Side-chain recognition between a minibinder and a bacterial DUF3846 protein

The starting design is a helical minibinder of 94 residues that rests its third and fourth helices against a bacterial DUF3846 domain-containing protein. All structures and effects on binding described here come from computation, not experiment.

Target sequence: MATLIKPDGEQLSVTPKNEIFTLEEMYDLLECSCVQIIQLHDGRIMWIDENGKLKRHFINPIATVLLEMAGGGPGDYIAGSALITDSNEID

Starting design: SLSPEARELLRQALEALKNGDPAELRRLVDEFKRNNPQEMSKKVLPGESEEEDEIRARIIAILFKILAAADAIEAGDPEQIEFSRRFLERQLAQ

Computed backbone of the complex, before any changes:
């Protein structure tokens, strides 16, 4: 079971249609056409819109803290939604 | 779930936000940090579960949004004020 975290603080549990998320499913959830990954310290993967900083003026505060906990650079941040998946939910 | 202390912080911050009181918002953050220094670590703590890491990330994000709300009040930015209010209310509602 994966978690979708939105900039307004909403957290939604989501599941893939067939055991593993497809790129199309991730594009739909993240409302984007190009994704990037961040490996979290606990082994999970956080998926974000690669171009989120260019499209939106909102920061995702919870995802940004998770980025910082994973060793993200000083002043870096997440813009837009973030999808957190277990390793067995992705290819 | 958030601790009783974090829930009380949220209630007090929402009241200060309603009153347009940026100094009280900053005071609340300073007070919480003094009373909960372990919650402020952005490093992964040994032995913490995934849930514990996410709760701590939520608390740190709450503190950032309280400070952002104080800045938005001082800047006269009603859109950022409302966005911060919704974020804080959502965290209190869980």
């Amino acid at each position: 079971m994966a978690t979708l975290i939105k900039p307004d603080g909403e957290q939604l549990s989501v599941t893939p249609k067939n055991e593993i998320f497809t790129l199309e499913e991730m594009y739909d959830l993240l409302e984007c056409s190009c994704v990037q990954i961040i490996q979290l310290h606990d082994g999970r993967i956080m998926w974000i819109d690669e171009n989120g900083k260019l499209k939106r003026h909102f920061i995702n505060p919870i995802a940004t803290v998770l980025l910082e906990m994973a060793g993200g650079g000083p002043g870096d941040y997440i813009a837009g939604s973030a999808l957190i998946t277990d390793s067995n939910e992705i290819d | 779930s958030l601790s009783p202390e974090a829930r009380e912080l949220l209630r007090q911050a929402l009241e200060a936000l309603k009153n347009g009181d940026p100094a009280e918002l900053r005071r609340l953050v300073d007070e919480f940090k003094r009373n909960n220094p372990q919650e402020m670590s952005k490093k992964v703590l040994p032995g913490e579960s995934e849930e514990e890491d996410e709760i701590r990330a939520r608390i740190i994000a709450i503190l950032f949004k309280i400070l952002a709300a104080a800045d938005a009040i001082e800047a006269g930015d009603p859109e950022q004020i409302e966005f911060s209010r919704r974020f804080l209310e959502r965290q209190l509602a869980q």

The binder's third helix follows a helix of the target, laying D53, A57, R58, I60, A61 and K65 along a nonpolar strip formed by target P61, I62, V65, L66 and M69. From the fourth helix, F83, F87 and R90 cover target P7 through E10, with F83 also reaching target F58. Salt bridges join binder K42, E54 and R90 to target E68, R44 and D8, respectively. This design is the initial running best, and each variant is built on the running best of the moment.

K42F, in a binder loop, scores below the starting design. The lysine lies against target E68 and pairs with its charge, which phenylalanine cannot do. Losing that pairing may be the cost, but the variant has no reliable pose in which to check.

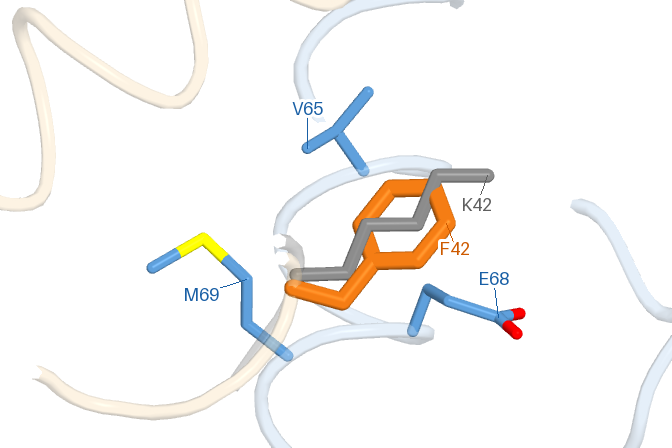
K42F near target V65, E68 and M69, with the old side chain in gray, the new in orange and target residues in blue. Only one of the repeated predictions is pictured each time, with dashes for its possible hydrogen bonds; the discussion ignores those that don't recur across predictions.

A57F, in the third helix, comes out far behind in the prediction. The alanine sits against target V65 and L66, and with phenylalanine in its place the binder cannot be positioned with confidence. The ring is probably too bulky for a spot where the helices run so close.

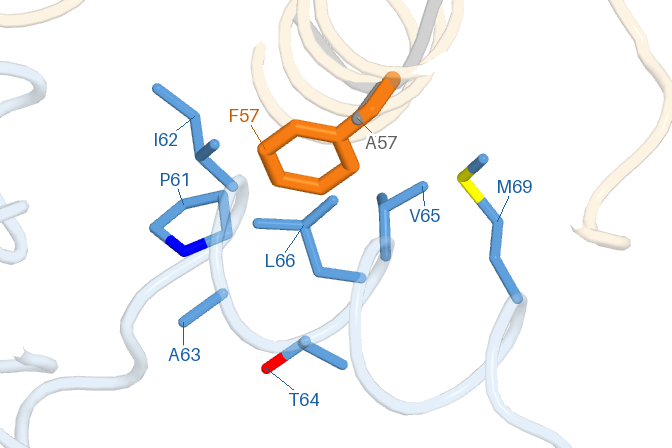
A57F, laid onto the earlier design's pose, beside target I62, V65, L66 and M69.

K65E makes the design far more likely to bind, by the model, and gives a new running best. The lysine, on the third helix, leans on target P61, whereas the glutamate only grazes it. Elsewhere, binder Q80 gains contact with target F58, and binder F83 with target P61. Since the glutamate finds no partner itself, the benefit may come from a better seating of the fourth helix.

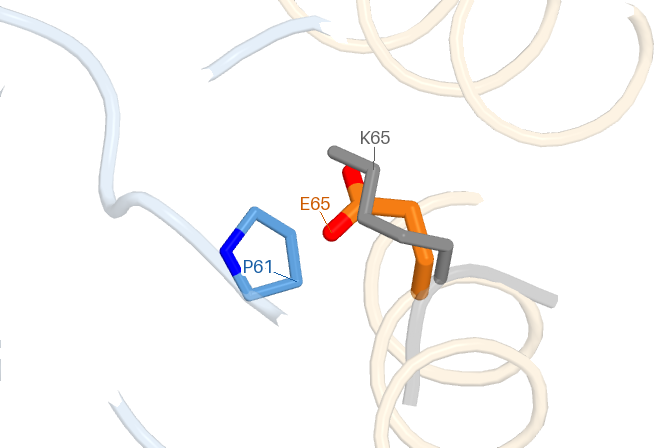
K65E beside target P61.

I60R scores about level with the running best and is not kept. The arginine preserves the isoleucine's contact with target V65 and adds a salt bridge to target E68. Other contacts are traded, with binder F64 meeting target P61 while binder D53 and A57 leave target M69 and V65, so gains and losses may cancel.

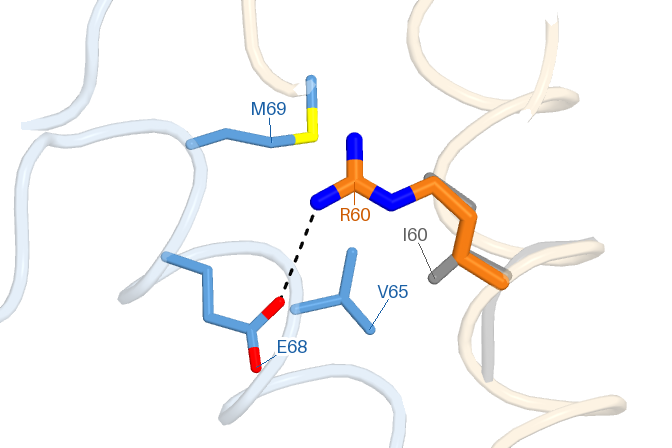
I60R with target V65, E68 and M69.

With F83S, in the fourth helix, the design falls behind in the prediction. The phenylalanine spans target P7, D8, F58 and P61, while serine holds no lasting contact. Binder Q80 also loses target F58, and binder R86 its salt bridge to target D8. The ring appears both to cover this patch and to steady its neighbors.

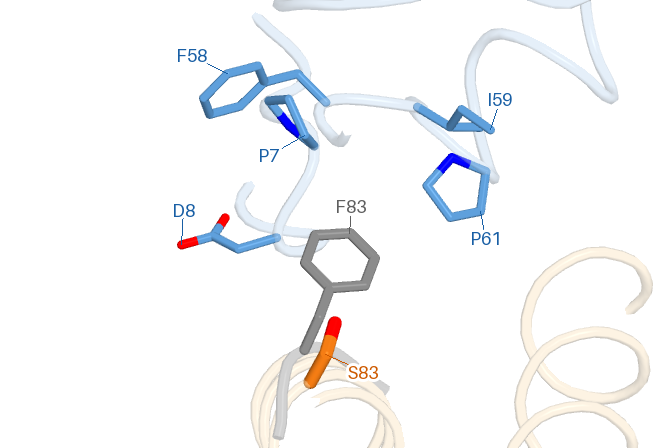
F83S among target P7, D8, F58, I59 and P61.

A57I+A68I scores above the running best, and both substitutions are carried forward. Binder position 57 now touches target V65 and M69 instead of V65 and L66, and position 68, previously without a steady partner, reaches target I59. Binder F64 also settles onto target P61 and T64, although the salt bridge from binder E54 to target R44 is lost. Fuller nonpolar packing along the third helix is a likely cause, but neither isoleucine can be credited alone.

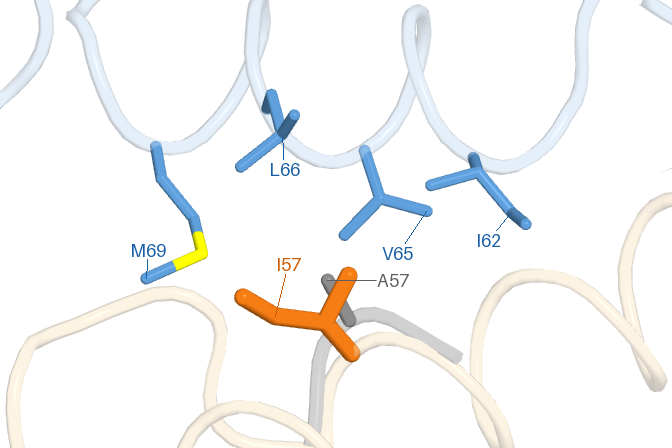
A57I with target I62, V65, L66 and M69.

D53L comes out ahead in the prediction and joins the running best. At this stage the aspartate only brushes target H41 and M69, whereas leucine rests against both. A nonpolar side chain plausibly suits the methionine and the histidine ring better than a carboxylate, which is costly to take out of water. The gain comes even though binder K42 loses its salt bridge to target E68 and binder V44 leaves target H41.

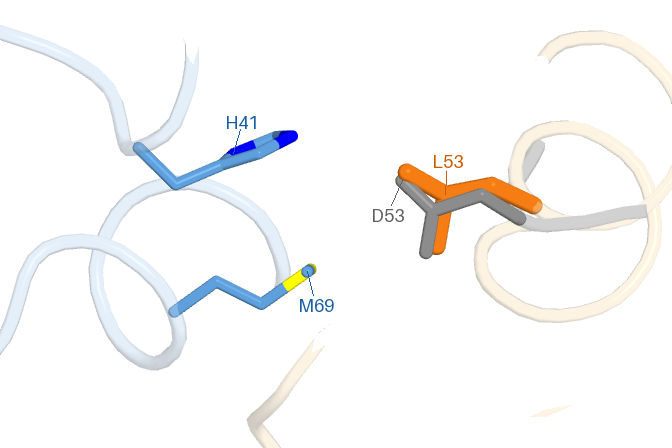
D53L beside target H41 and M69.

A61V leaves the design less likely to bind, by the model. The binder's alanine fits against target P61 and I62, and valine extends to target V65 as well. However, binder I57 loses its own contact with that residue, and binder R90 no longer lies against target D8. The branched side chain may wedge the surfaces apart.

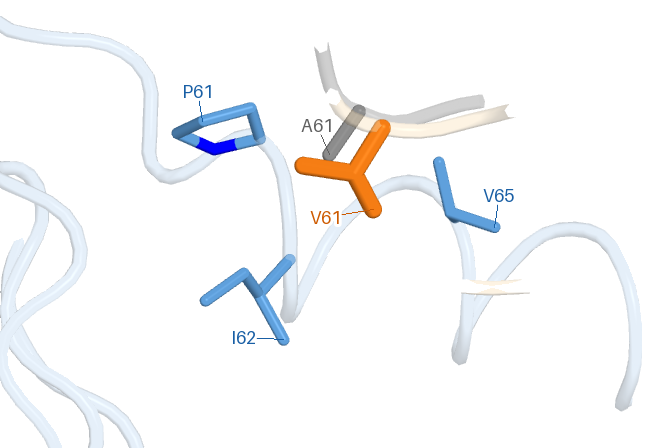
A61V facing target P61, I62 and V65.

I60V makes little difference to the prediction, so isoleucine stays. Either binder residue touches target V65, which suggests that the extra carbon of isoleucine contributes little.

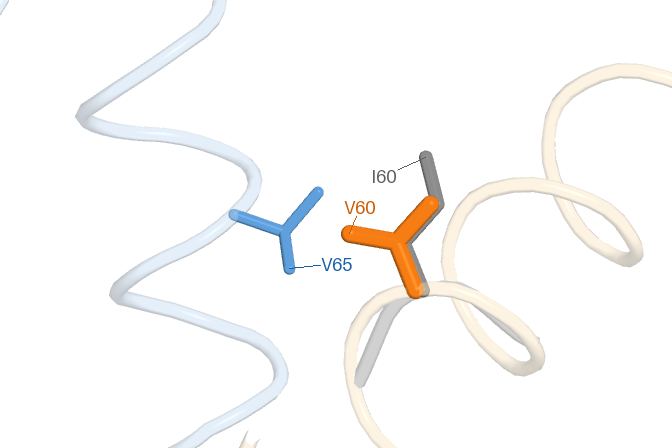
I60V beside target V65.

K43W, in a binder loop, scores about the same as the running best and is set aside. The lysine scarcely reaches target M69, and the tryptophan finds no stable contact. A large nonpolar ring presumably offers nothing where it has no surface to cover.

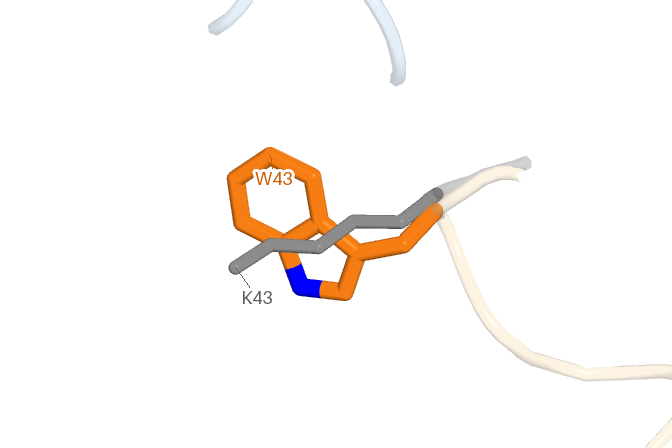
K43W on the binder, with no target residue close enough to show.

E79D comes out neither ahead nor behind, and the glutamate is retained. Both acids, on the binder's fourth helix, only skim target F58, so shortening the side chain leaves the charge and the contact much as they were.

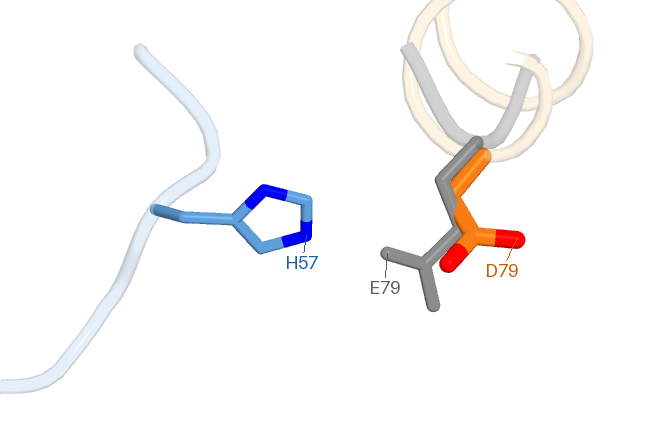
E79D near target H57.

With F64M the design is about as likely to bind, by the model, and the running best is unchanged. Methionine keeps the ring's contacts with target P61 and T64 while giving up target I59. A flexible nonpolar chain seems an adequate stand-in for the aromatic one.

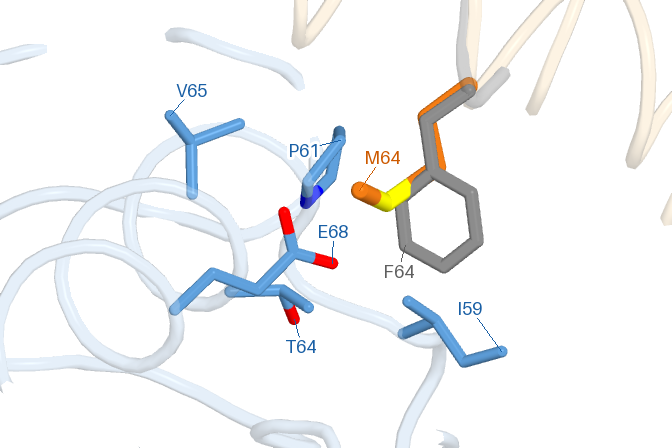
F64M with target I59, P61, T64, V65 and E68.

A69E+E74A scores on a par with the running best and is not adopted. Neither of these third-helix positions has a steady contact with the target before or after, so the pair appears simply to move a negative charge outside the interface.

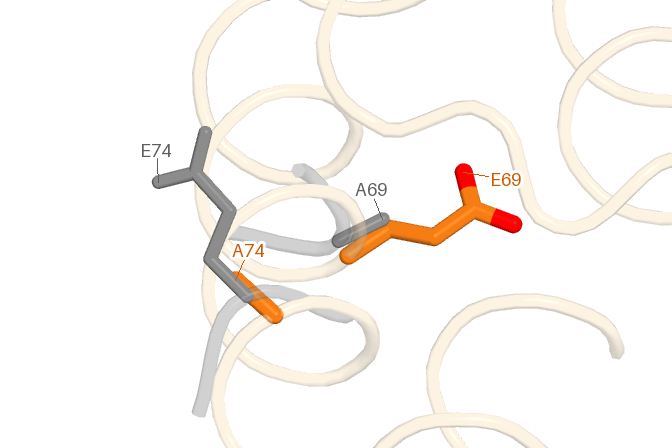
A69E+E74A on the binder, with no target residue near enough to draw.

A61G leaves the prediction about where it was, and alanine remains. Glycine makes only glancing contact with target P61, I62 and V65, where alanine sits firmly on the first two. Smallness may matter more at this position than the packing of the methyl group.

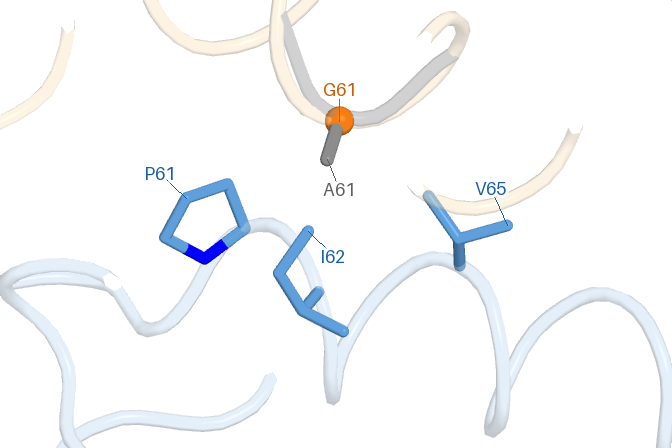
A61G facing target P61, I62 and V65.

I57F scores below the running best. The ring keeps the isoleucine's contacts with target V65 and M69 and adds target H41 and L66, but binder L53 loses its hold on target M69. Together with A57F, this suggests that phenylalanine overfills the site, here at a neighbor's expense. Touching more residues need not mean fitting better.

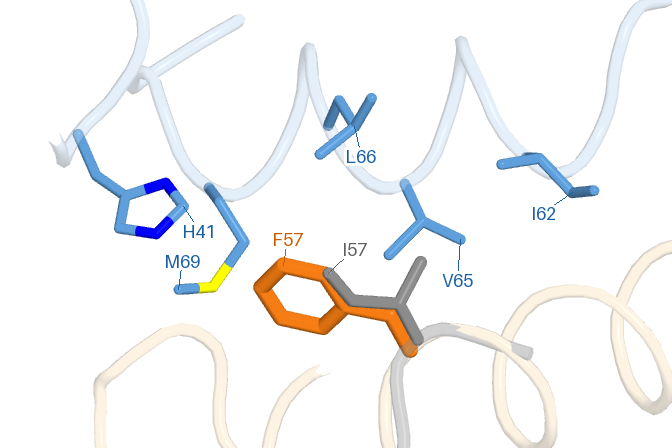
I57F among target H41, I62, V65, L66 and M69.

F64Y+R90H comes out roughly even in the prediction and is not carried forward. The tyrosine leaves target I59 and P61, keeps T64, and reaches V65 and E68, forming a hydrogen bond to the latter. The histidine stays on target G9 and E10 but lacks the arginine's salt bridge and backbone hydrogen bond to target D8. One change may offset the other, or both may be minor.

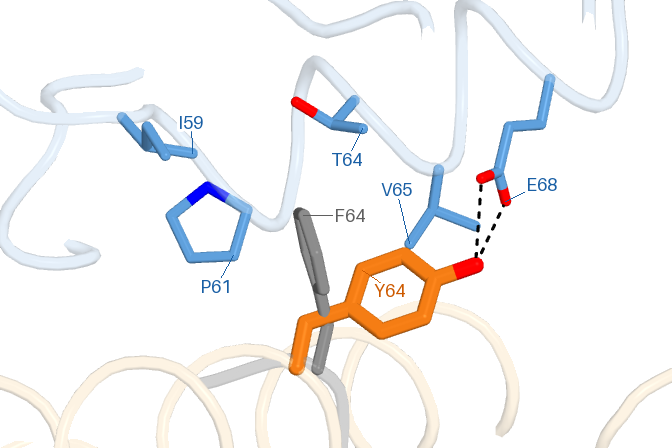
F64Y with target I59, P61, T64, V65 and E68.

A61M+R90N is far less likely to bind, by the model. No dependable pose emerges, so the new contacts are unknown. Methionine may be too long for the alanine's place against target P61 and I62, and asparagine lacks the charge that pairs with target D8. The valine result makes crowding plausible, but the two effects cannot be separated.

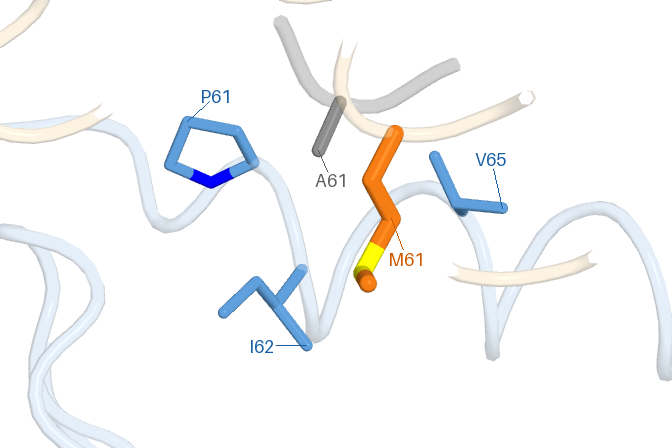
A61M near target P61, I62 and V65.

L53A+A61R scores far below the running best. The binder's placement is again uncertain. Alanine removes most of the side chain that covered target H41 and M69, while arginine brings bulk and charge to the close nonpolar contact with target P61 and I62. Either or both could account for the loss.

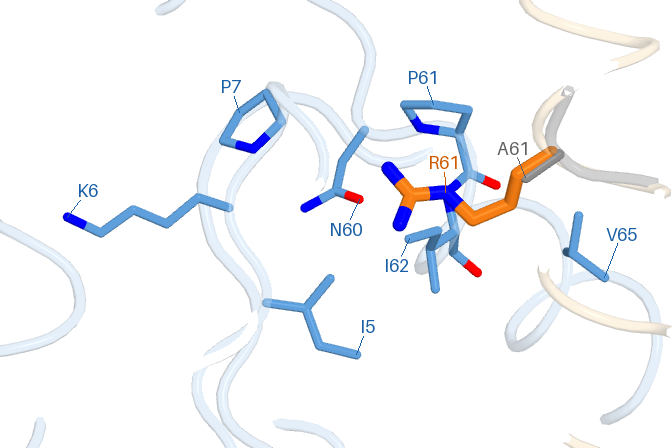
A61R, laid onto the earlier design's pose, near target P7, N60, P61, I62 and V65.

Q80L+R90L falls far behind in the prediction. The binder shifts on the target: its residue 80 moves from target F58 to Q11, and its residue 90 from target D8, G9 and E10 to H41 and M69. Replacing two polar side chains with leucines may leave the fourth helix with less to fix its position, though neither substitution is tested alone.

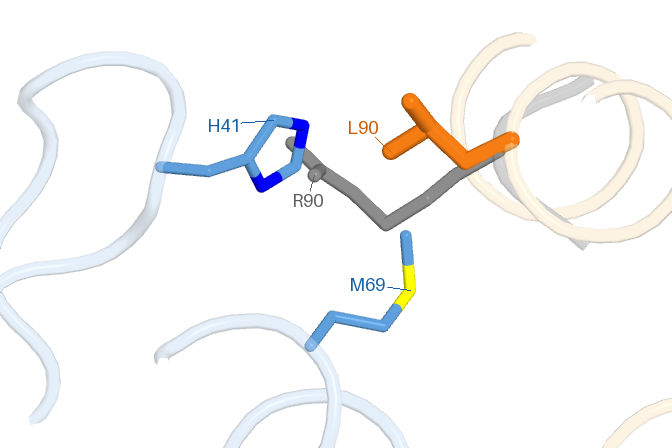
R90L with target H41 and M69, the old binder laid onto the new pose.

The best design overall carries D53L+A57I+K65E+A68I. It is far more likely to bind than the starting design, by the model, and its interface is predicted with confidence.

Final design: SLSPEARELLRQALEALKNGDPAELRRLVDEFKRNNPQEMSKKVLPGESEEELEIRIRIIAILFEILIAADAIEAGDPEQIEFSRRFLERQLAQ

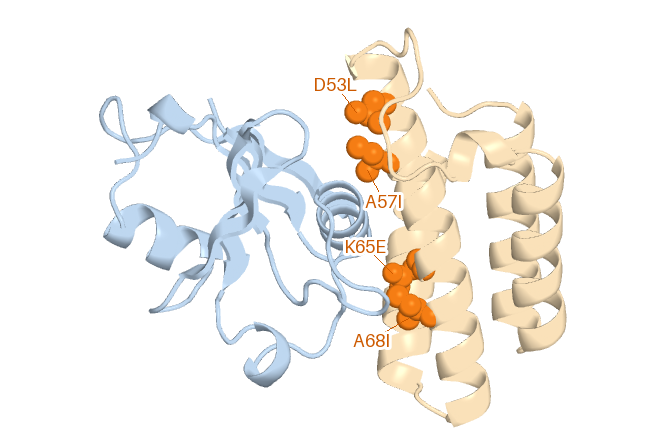
The whole final complex, with the target in pale blue, the binder in pale orange and side chains that differ from the start as orange spheres.

Against this target, the predictions favor a binder helix with a continuous nonpolar face, carefully graded in size. Binder L53 covers target H41 and M69, and binder I57 and I68, supported as a pair, reach target V65, M69 and I59. Between them, binder position 61 does best with alanine or glycine against target P61 and I62. Binder positions 60 and 64 are more forgiving, accepting valine or arginine and methionine, respectively, while at position 65 glutamate is strongly preferred to lysine despite making little contact.

On the fourth helix, the predictions favor keeping the ring of F83 over target P7, D8 and F58. Binder Q80, F87 and R90 complete that patch, with the arginine paired to target D8, although their separate contributions are untested. The changes to avoid in the binder are phenylalanine at 42 or 57, side chains larger than alanine at 61, serine at 83, and leucines at 80 and 90 together. The substitutions tried at the fringe, at binder 43, 69, 74 and 79, bring no predicted gain.